# Mutating a nanobody against KaiB

The surface this nanobody covers is a largely hydrophobic patch, assembled from helices, strands and a loop, on the circadian clock protein KaiB from Sedimentisphaera. Every structure and binding outcome here is a computational prediction, and none comes from an assay.

Target sequence: MSGDNTLMVLRLYVAGKNVNSTLAIENLEKLCRRCNSFEYDLKIVDVLKNPETALEKGIFVTPALEILEPAPGGMVYGTLSDSAVLKPFFPNL

Starting nanobody: QVQLVESGGGLVQAGGSLRLSCAASGSTSNILARGWYRQAPGKQRELVAAILADGEIIYADSVKGRFTLSRDNAKNTVYLQMNSLKPEDTAVYYCNVQKYIDYWGQGTQVTVSS

Predicted structure:
Amino acid sequence: MSGDNTLMVLRLYVAGKNVNSTLAIENLEKLCRRCNSFEYDLKIVDVLKNPETALEKGIFVTPALEILEPAPGGMVYGTLSDSAVLKPFFPNL
Amino acid sequence: QVQLVESGGGLVQAGGSLRLSCAASGSTSNILARGWYRQAPGKQRELVAAILADGEIIYADSVKGRFTLSRDNAKNTVYLQMNSLKPEDTAVYYCNVQKYIDYWGQGTQVTVSS
């Protein structure tokens, strides 16, 4: 059974369409394809649509990746181009 | 690679003041933001105040005018001066540094009694 895969709940915060947003999305999609140890619940969130919510969560810089599950989770800031920063969250990288 | 040392929490009567400190050490270049969050029992952790890399300071609406965030770059330390404290300010206060990822302190309890 494939029930051994952990669900990873991800939210990628972007501010509209720009080069950094596009790069972060591309890198995240590549990461999810390459790291098949998880099943992914991924959503892209445009902070310009709900700026008060982003500030309340402490999202001052985009792109930002929020890892909600598995615990303990965390935030990764930037375009997701540095695999060393990602490896604690994606160990098969 | 960032270590955070918090101090300054405690018990205080309503209307009183406390000053929280958070010293950062380790790899402290390229910090995006520094500040404080708090979490009351049964509530989600919320932003209190942050200072951004460009020097802009952001406060939650609930603390504007009462709390002041400042920094001492020579000591790699941020301070949260909390004046006119109210019982609803009771929470665990967490120091935060945003770099590549979030770094968190262990938390310090602030309790405001009537």

Residues are numbered sequentially along each chain, without an antibody numbering scheme. Each mutant is built from, and compared with, the best design so far, called the incumbent.

At the start, binder A33, L47, A50, L52 and I58 surround target F60, while the binder's CDR3 loop lies along target M75, V76 and Y77.

## I58F

Is the predicted effect of I58F on affinity enhancing, neutral or detrimental?

Enhancing. In CDR2, isoleucine touches only target F60, whereas phenylalanine also reaches target L55. The longer ring plausibly covers more hydrophobic surface, although binder A33 loses touch with F60. This mutant becomes the incumbent.

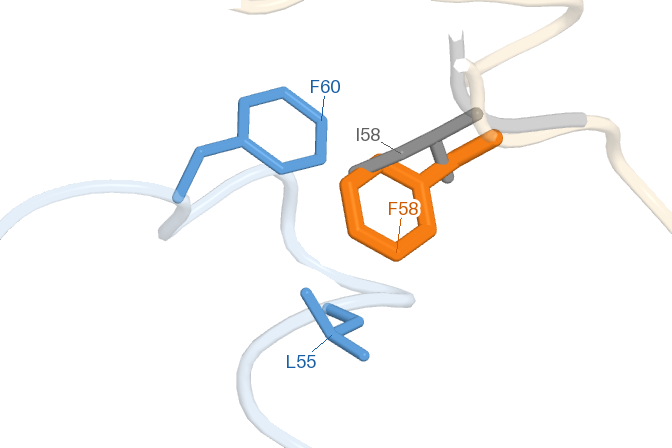
I58F beside target L55 and F60, with the old side chain gray, the new one orange and target residues blue. In every panel, a dashed line is a polar contact in that particular model; the text goes by what most predictions agree on, which may be fewer bonds.

## D102S

How would predicted binding shift if the binder took on D102S?

It would weaken greatly. Binder D102, in CDR3, rests against target M75 and Y77 and hydrogen-bonds to Y77. With serine, the binder cannot be placed reliably, perhaps because the shorter, neutral side chain cannot keep that bond. D102 stays.

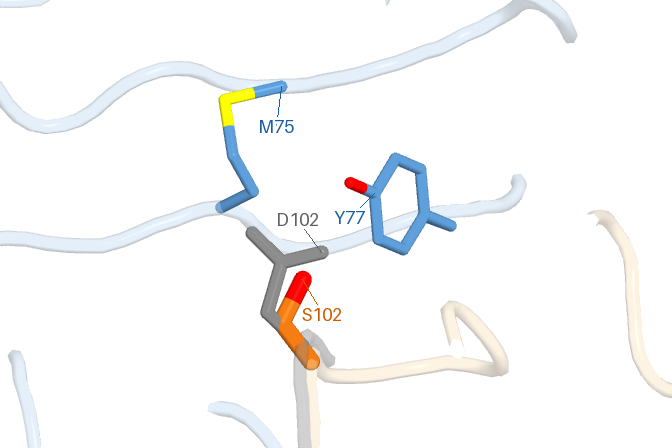
D102S, overlaid on the earlier pose, near target M75 and Y77.

## L52K and F58L

If you tried L52K with F58L, what would you anticipate for binding?

A predicted decline. Both CDR2 positions still meet target F60, but L58 misses target L55, and lysine brings charge to a hydrophobic site. Binder L32 and L47 lose their contacts while A33 regains F60, and Y37 replaces Q98 in bonding to the target G58 backbone. Either mutation could be responsible, and neither is kept.

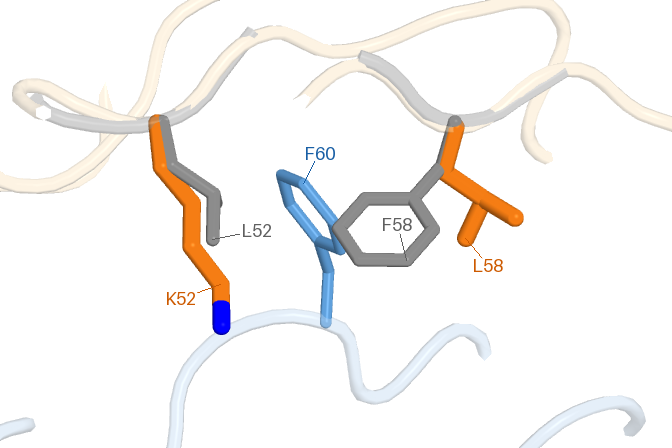
L52K and F58L around target F60, with the old binder overlaid on the new pose.

## D102Y

If D102Y were the only difference from the incumbent, would predicted binding remain the same?

No, it would fall sharply. Aspartate's contacts with target M75 and Y77 give way to an uncertain binding arrangement. Since small serine and large tyrosine both fare badly, the carboxylate itself probably matters. The incumbent stands.

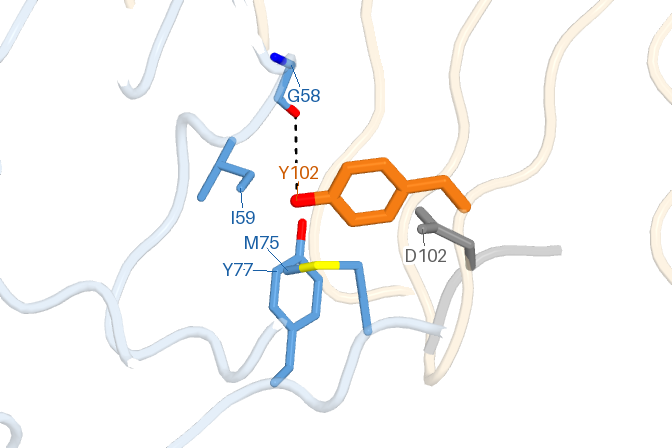
D102Y near target G58, I59, M75 and Y77.

## Y100D

How would you classify the predicted effect of Y100D on affinity?

Strongly enhancing. At this CDR3 position, both residues make a backbone-to-backbone hydrogen bond with target Y77 and touch target V85. The only new feature, binder D61 approaching the like-charged target E56, should be unfavorable, so the contacts do not explain the gain. A compact, charged side chain may simply suit this spot better than a ring. Y100D joins I58F in the incumbent.

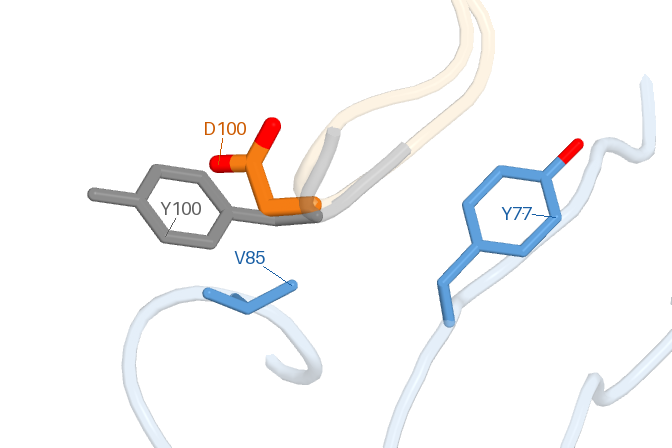
Y100D beside target Y77 and V85.

## D100Y and I101Y

Which way would binding move with D100Y and I101Y together?

It would probably weaken a great deal. Position 100 keeps its contacts. Y101 retains isoleucine's contacts with target V76 and F89, and adds target V85, including a hydrogen bond to its backbone. However, binder F58 leaves target L55, and Y37 again displaces Q98 as the partner of target G58. Undoing Y100D could account for the loss, so I101Y cannot be judged separately. Both are dropped.

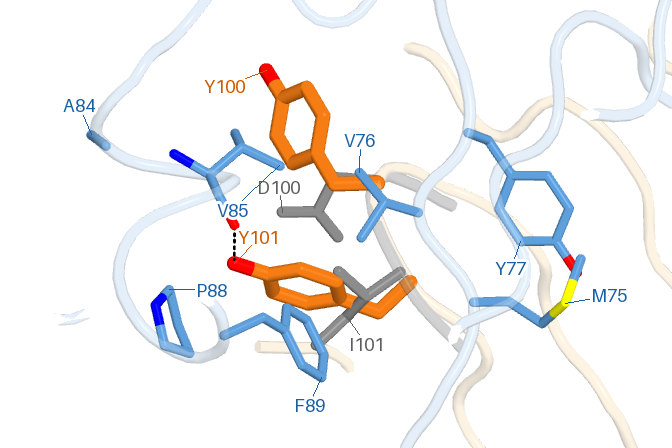
D100Y and I101Y among target M75, V76, Y77, A84, V85, P88 and F89.

## D100W

What outcome would you anticipate from D100W?

A steep decline in predicted binding. Tryptophan preserves the backbone bond to target Y77 and the contact with target V85, and binder D61 moves away from target E56. None of that explains the loss, though it fits the idea that large rings are unwelcome here. D100 stays.

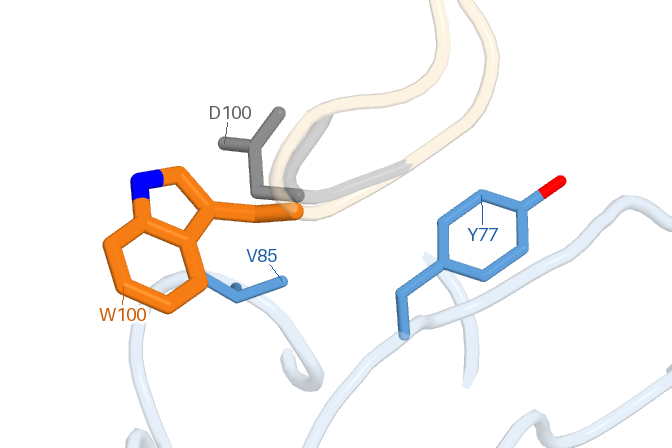
D100W beside target Y77 and V85.

## L52V and K99N

Would predicted binding hold steady with L52V and K99N?

No, it would decrease. Valine still touches target F60, and CDR3 position 99 only grazes target Y77 as either lysine or asparagine. The cause could be a poorer fit at 52 or an altered loop at 99, but the contacts do not settle it. Neither mutation is kept.

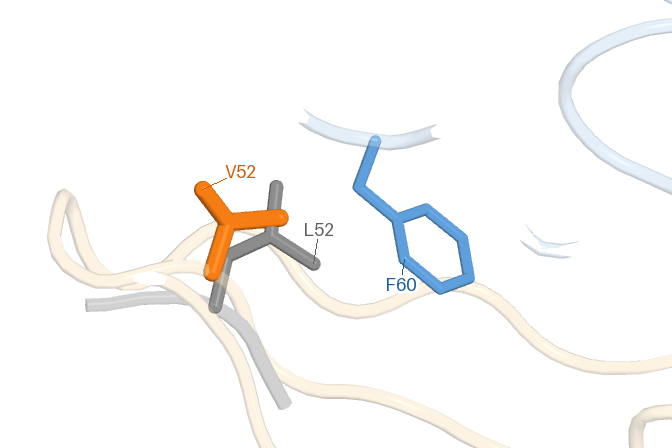
L52V beside target F60.

## A50N

Is A50N expected to enhance affinity, leave it alone or harm it?

Harm it, severely. Both alanine and asparagine at this CDR2 position touch target F60. The larger, polar amide gains no hydrogen bond to the target, so it likely crowds the ring or is buried without a partner. A50 stays.

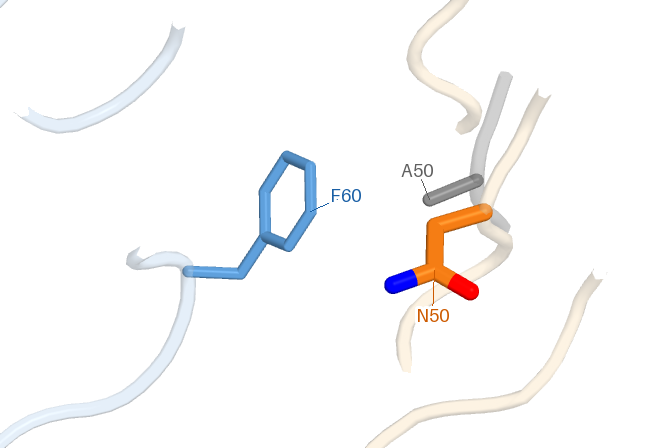
A50N beside target F60.

## Q98R and D102S

How would binding respond to Q98R combined with D102S?

It would likely weaken drastically. Binder Q98, in CDR3, bonds to the target G58 backbone and lies against target F60 and Y77, while D102 bonds to Y77. The double mutant has no dependable pose. D102S is already very damaging alone, so this says little about arginine. The incumbent stands.

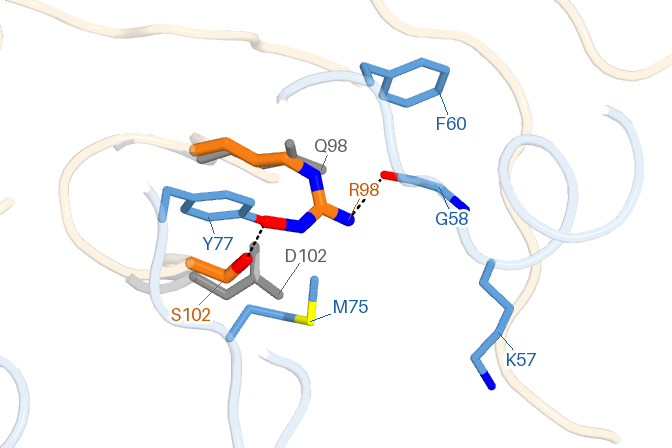
Q98R and D102S near target K57, G58, F60, M75 and Y77.

## D100M

If you tried D100M, what would you expect?

A predicted decline, though milder than with tryptophan. Methionine also keeps the backbone bond to target Y77 and the contact with target V85. Aspartate now beats tyrosine, tryptophan and methionine, which suggests a preference for small size, negative charge or both. It is retained.

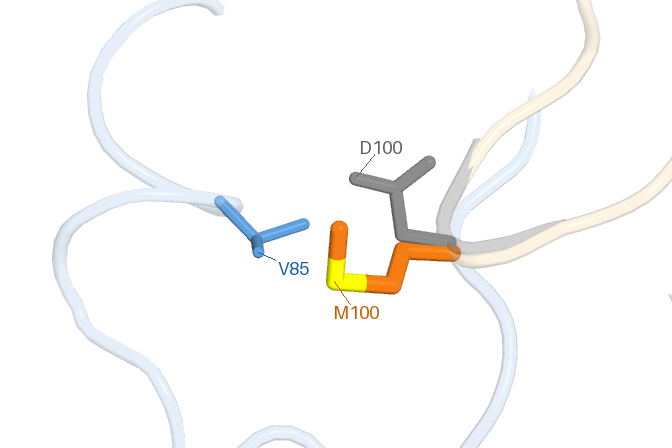
D100M beside target V85.

## Q98F

With Q98F as the sole change, would predicted binding remain the same?

No, it would drop sharply, and the binder's placement becomes uncertain. Glutamine lies against target F60 and Y77, which might seem to invite another ring. But phenylalanine cannot hydrogen-bond to the target G58 backbone, and it may be too bulky for the space. Q98 stays.

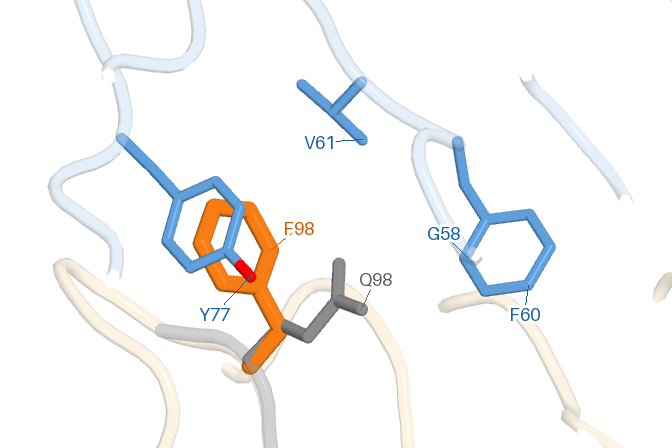
Q98F, overlaid on the earlier pose, among target G58, F60, V61 and Y77.

## F58I and I101V

Are F58I and I101V together predicted to be enhancing, neutral or detrimental?

About neutral. I58 keeps target F60 but gives up target L55, while V101 keeps target V76 and trades F89 for M75. Because I58F helped earlier, either valine offsets its reversal or the ring matters less in this design. The incumbent keeps F58 and I101.

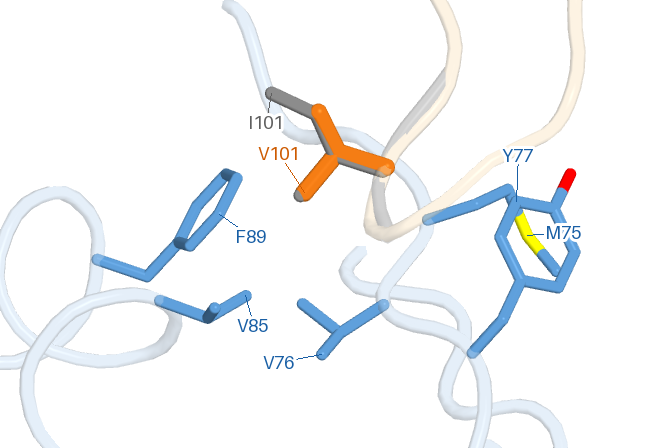
I101V among target M75, V76, Y77, V85 and F89.

## Q98G and K99A

How would binding shift if the binder took on Q98G and K99A?

It would likely weaken greatly, with no trustworthy pose. Glycine removes the side chain that reaches target G58, F60 and Y77, whereas K99 only brushes Y77. Losing glutamine is the likelier cause, though the pair does not isolate it. Both are dropped.

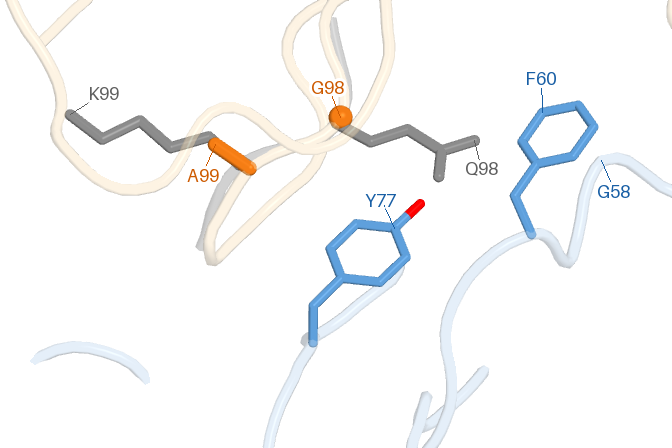
Q98G and K99A, overlaid on the earlier pose, near target G58, F60 and Y77.

## I101K

What would you anticipate from I101K?

A decline in predicted binding. Isoleucine nestles against target V76 and F89, while lysine leaves both and merely skims target M75 and Y77. A charged side chain seems unable to use this hydrophobic spot. I101 stays.

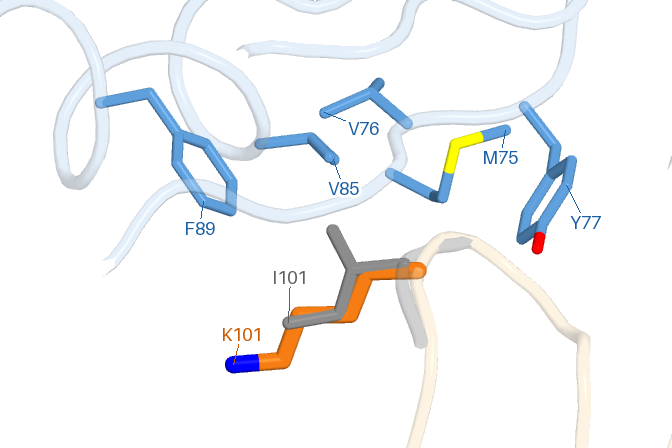
I101K near target M75, V76, Y77, V85 and F89.

## L52P and D54N

If L52P and D54N were the only differences, would predicted binding be unchanged?

No, it would increase. Proline keeps leucine's contact with target F60, position 54 has no lasting target contact as either residue, and binder F58 now also touches target E56. Proline may steady CDR2, or removing a negative charge may help near E56, but neither mutation is tested alone. Both enter the incumbent.

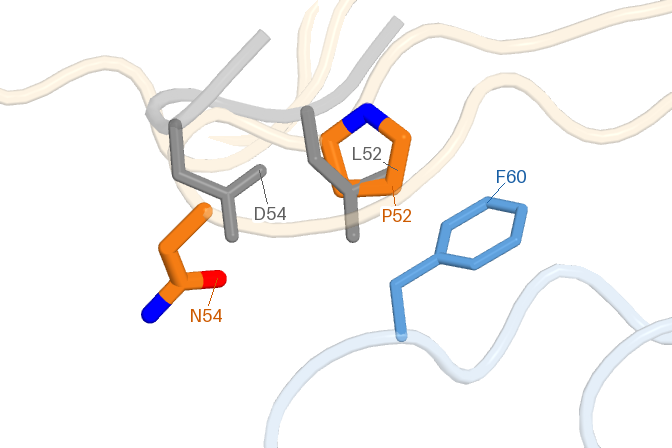
L52P and D54N, shown with target F60.

## What KaiB wants from a binder

The best design carries L52P, D54N, I58F and Y100D. It is predicted to bind far better than the starting nanobody, with a confidently modelled interface.

Final nanobody: QVQLVESGGGLVQAGGSLRLSCAASGSTSNILARGWYRQAPGKQRELVAAIPANGEIFYADSVKGRFTLSRDNAKNTVYLQMNSLKPEDTAVYYCNVQKDIDYWGQGTQVTVSS

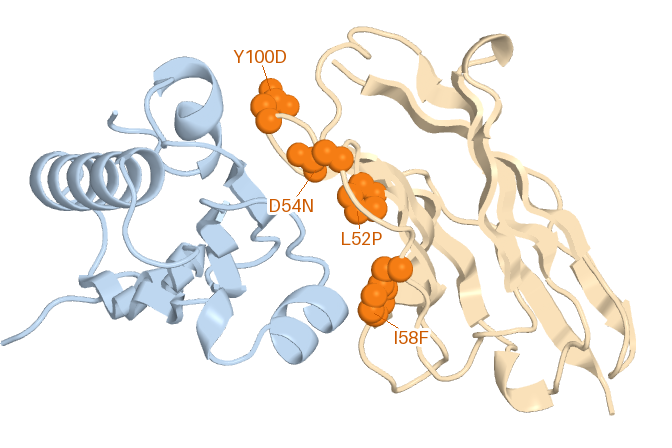
The final complex, with the target pale blue, the binder pale orange and side chains that differ from the start as orange spheres.

Around target F60, the predictions favor a nonpolar cradle of binder L47, a small A50, P52 (supported only together with N54) and F58, whose ring extends to target L55 and E56.

In CDR3, they favor glutamine at 98 to bond with the target G58 backbone, and aspartate at 102 to bond with target Y77. Position 100 pairs its backbone with Y77 and does best as aspartate, while 101 suits a branched hydrophobic side chain against target V76 and F89.

The predictions argue against replacing Q98 or D102, and against large hydrophobic residues at 100, lysine at 101 and asparagine at 50.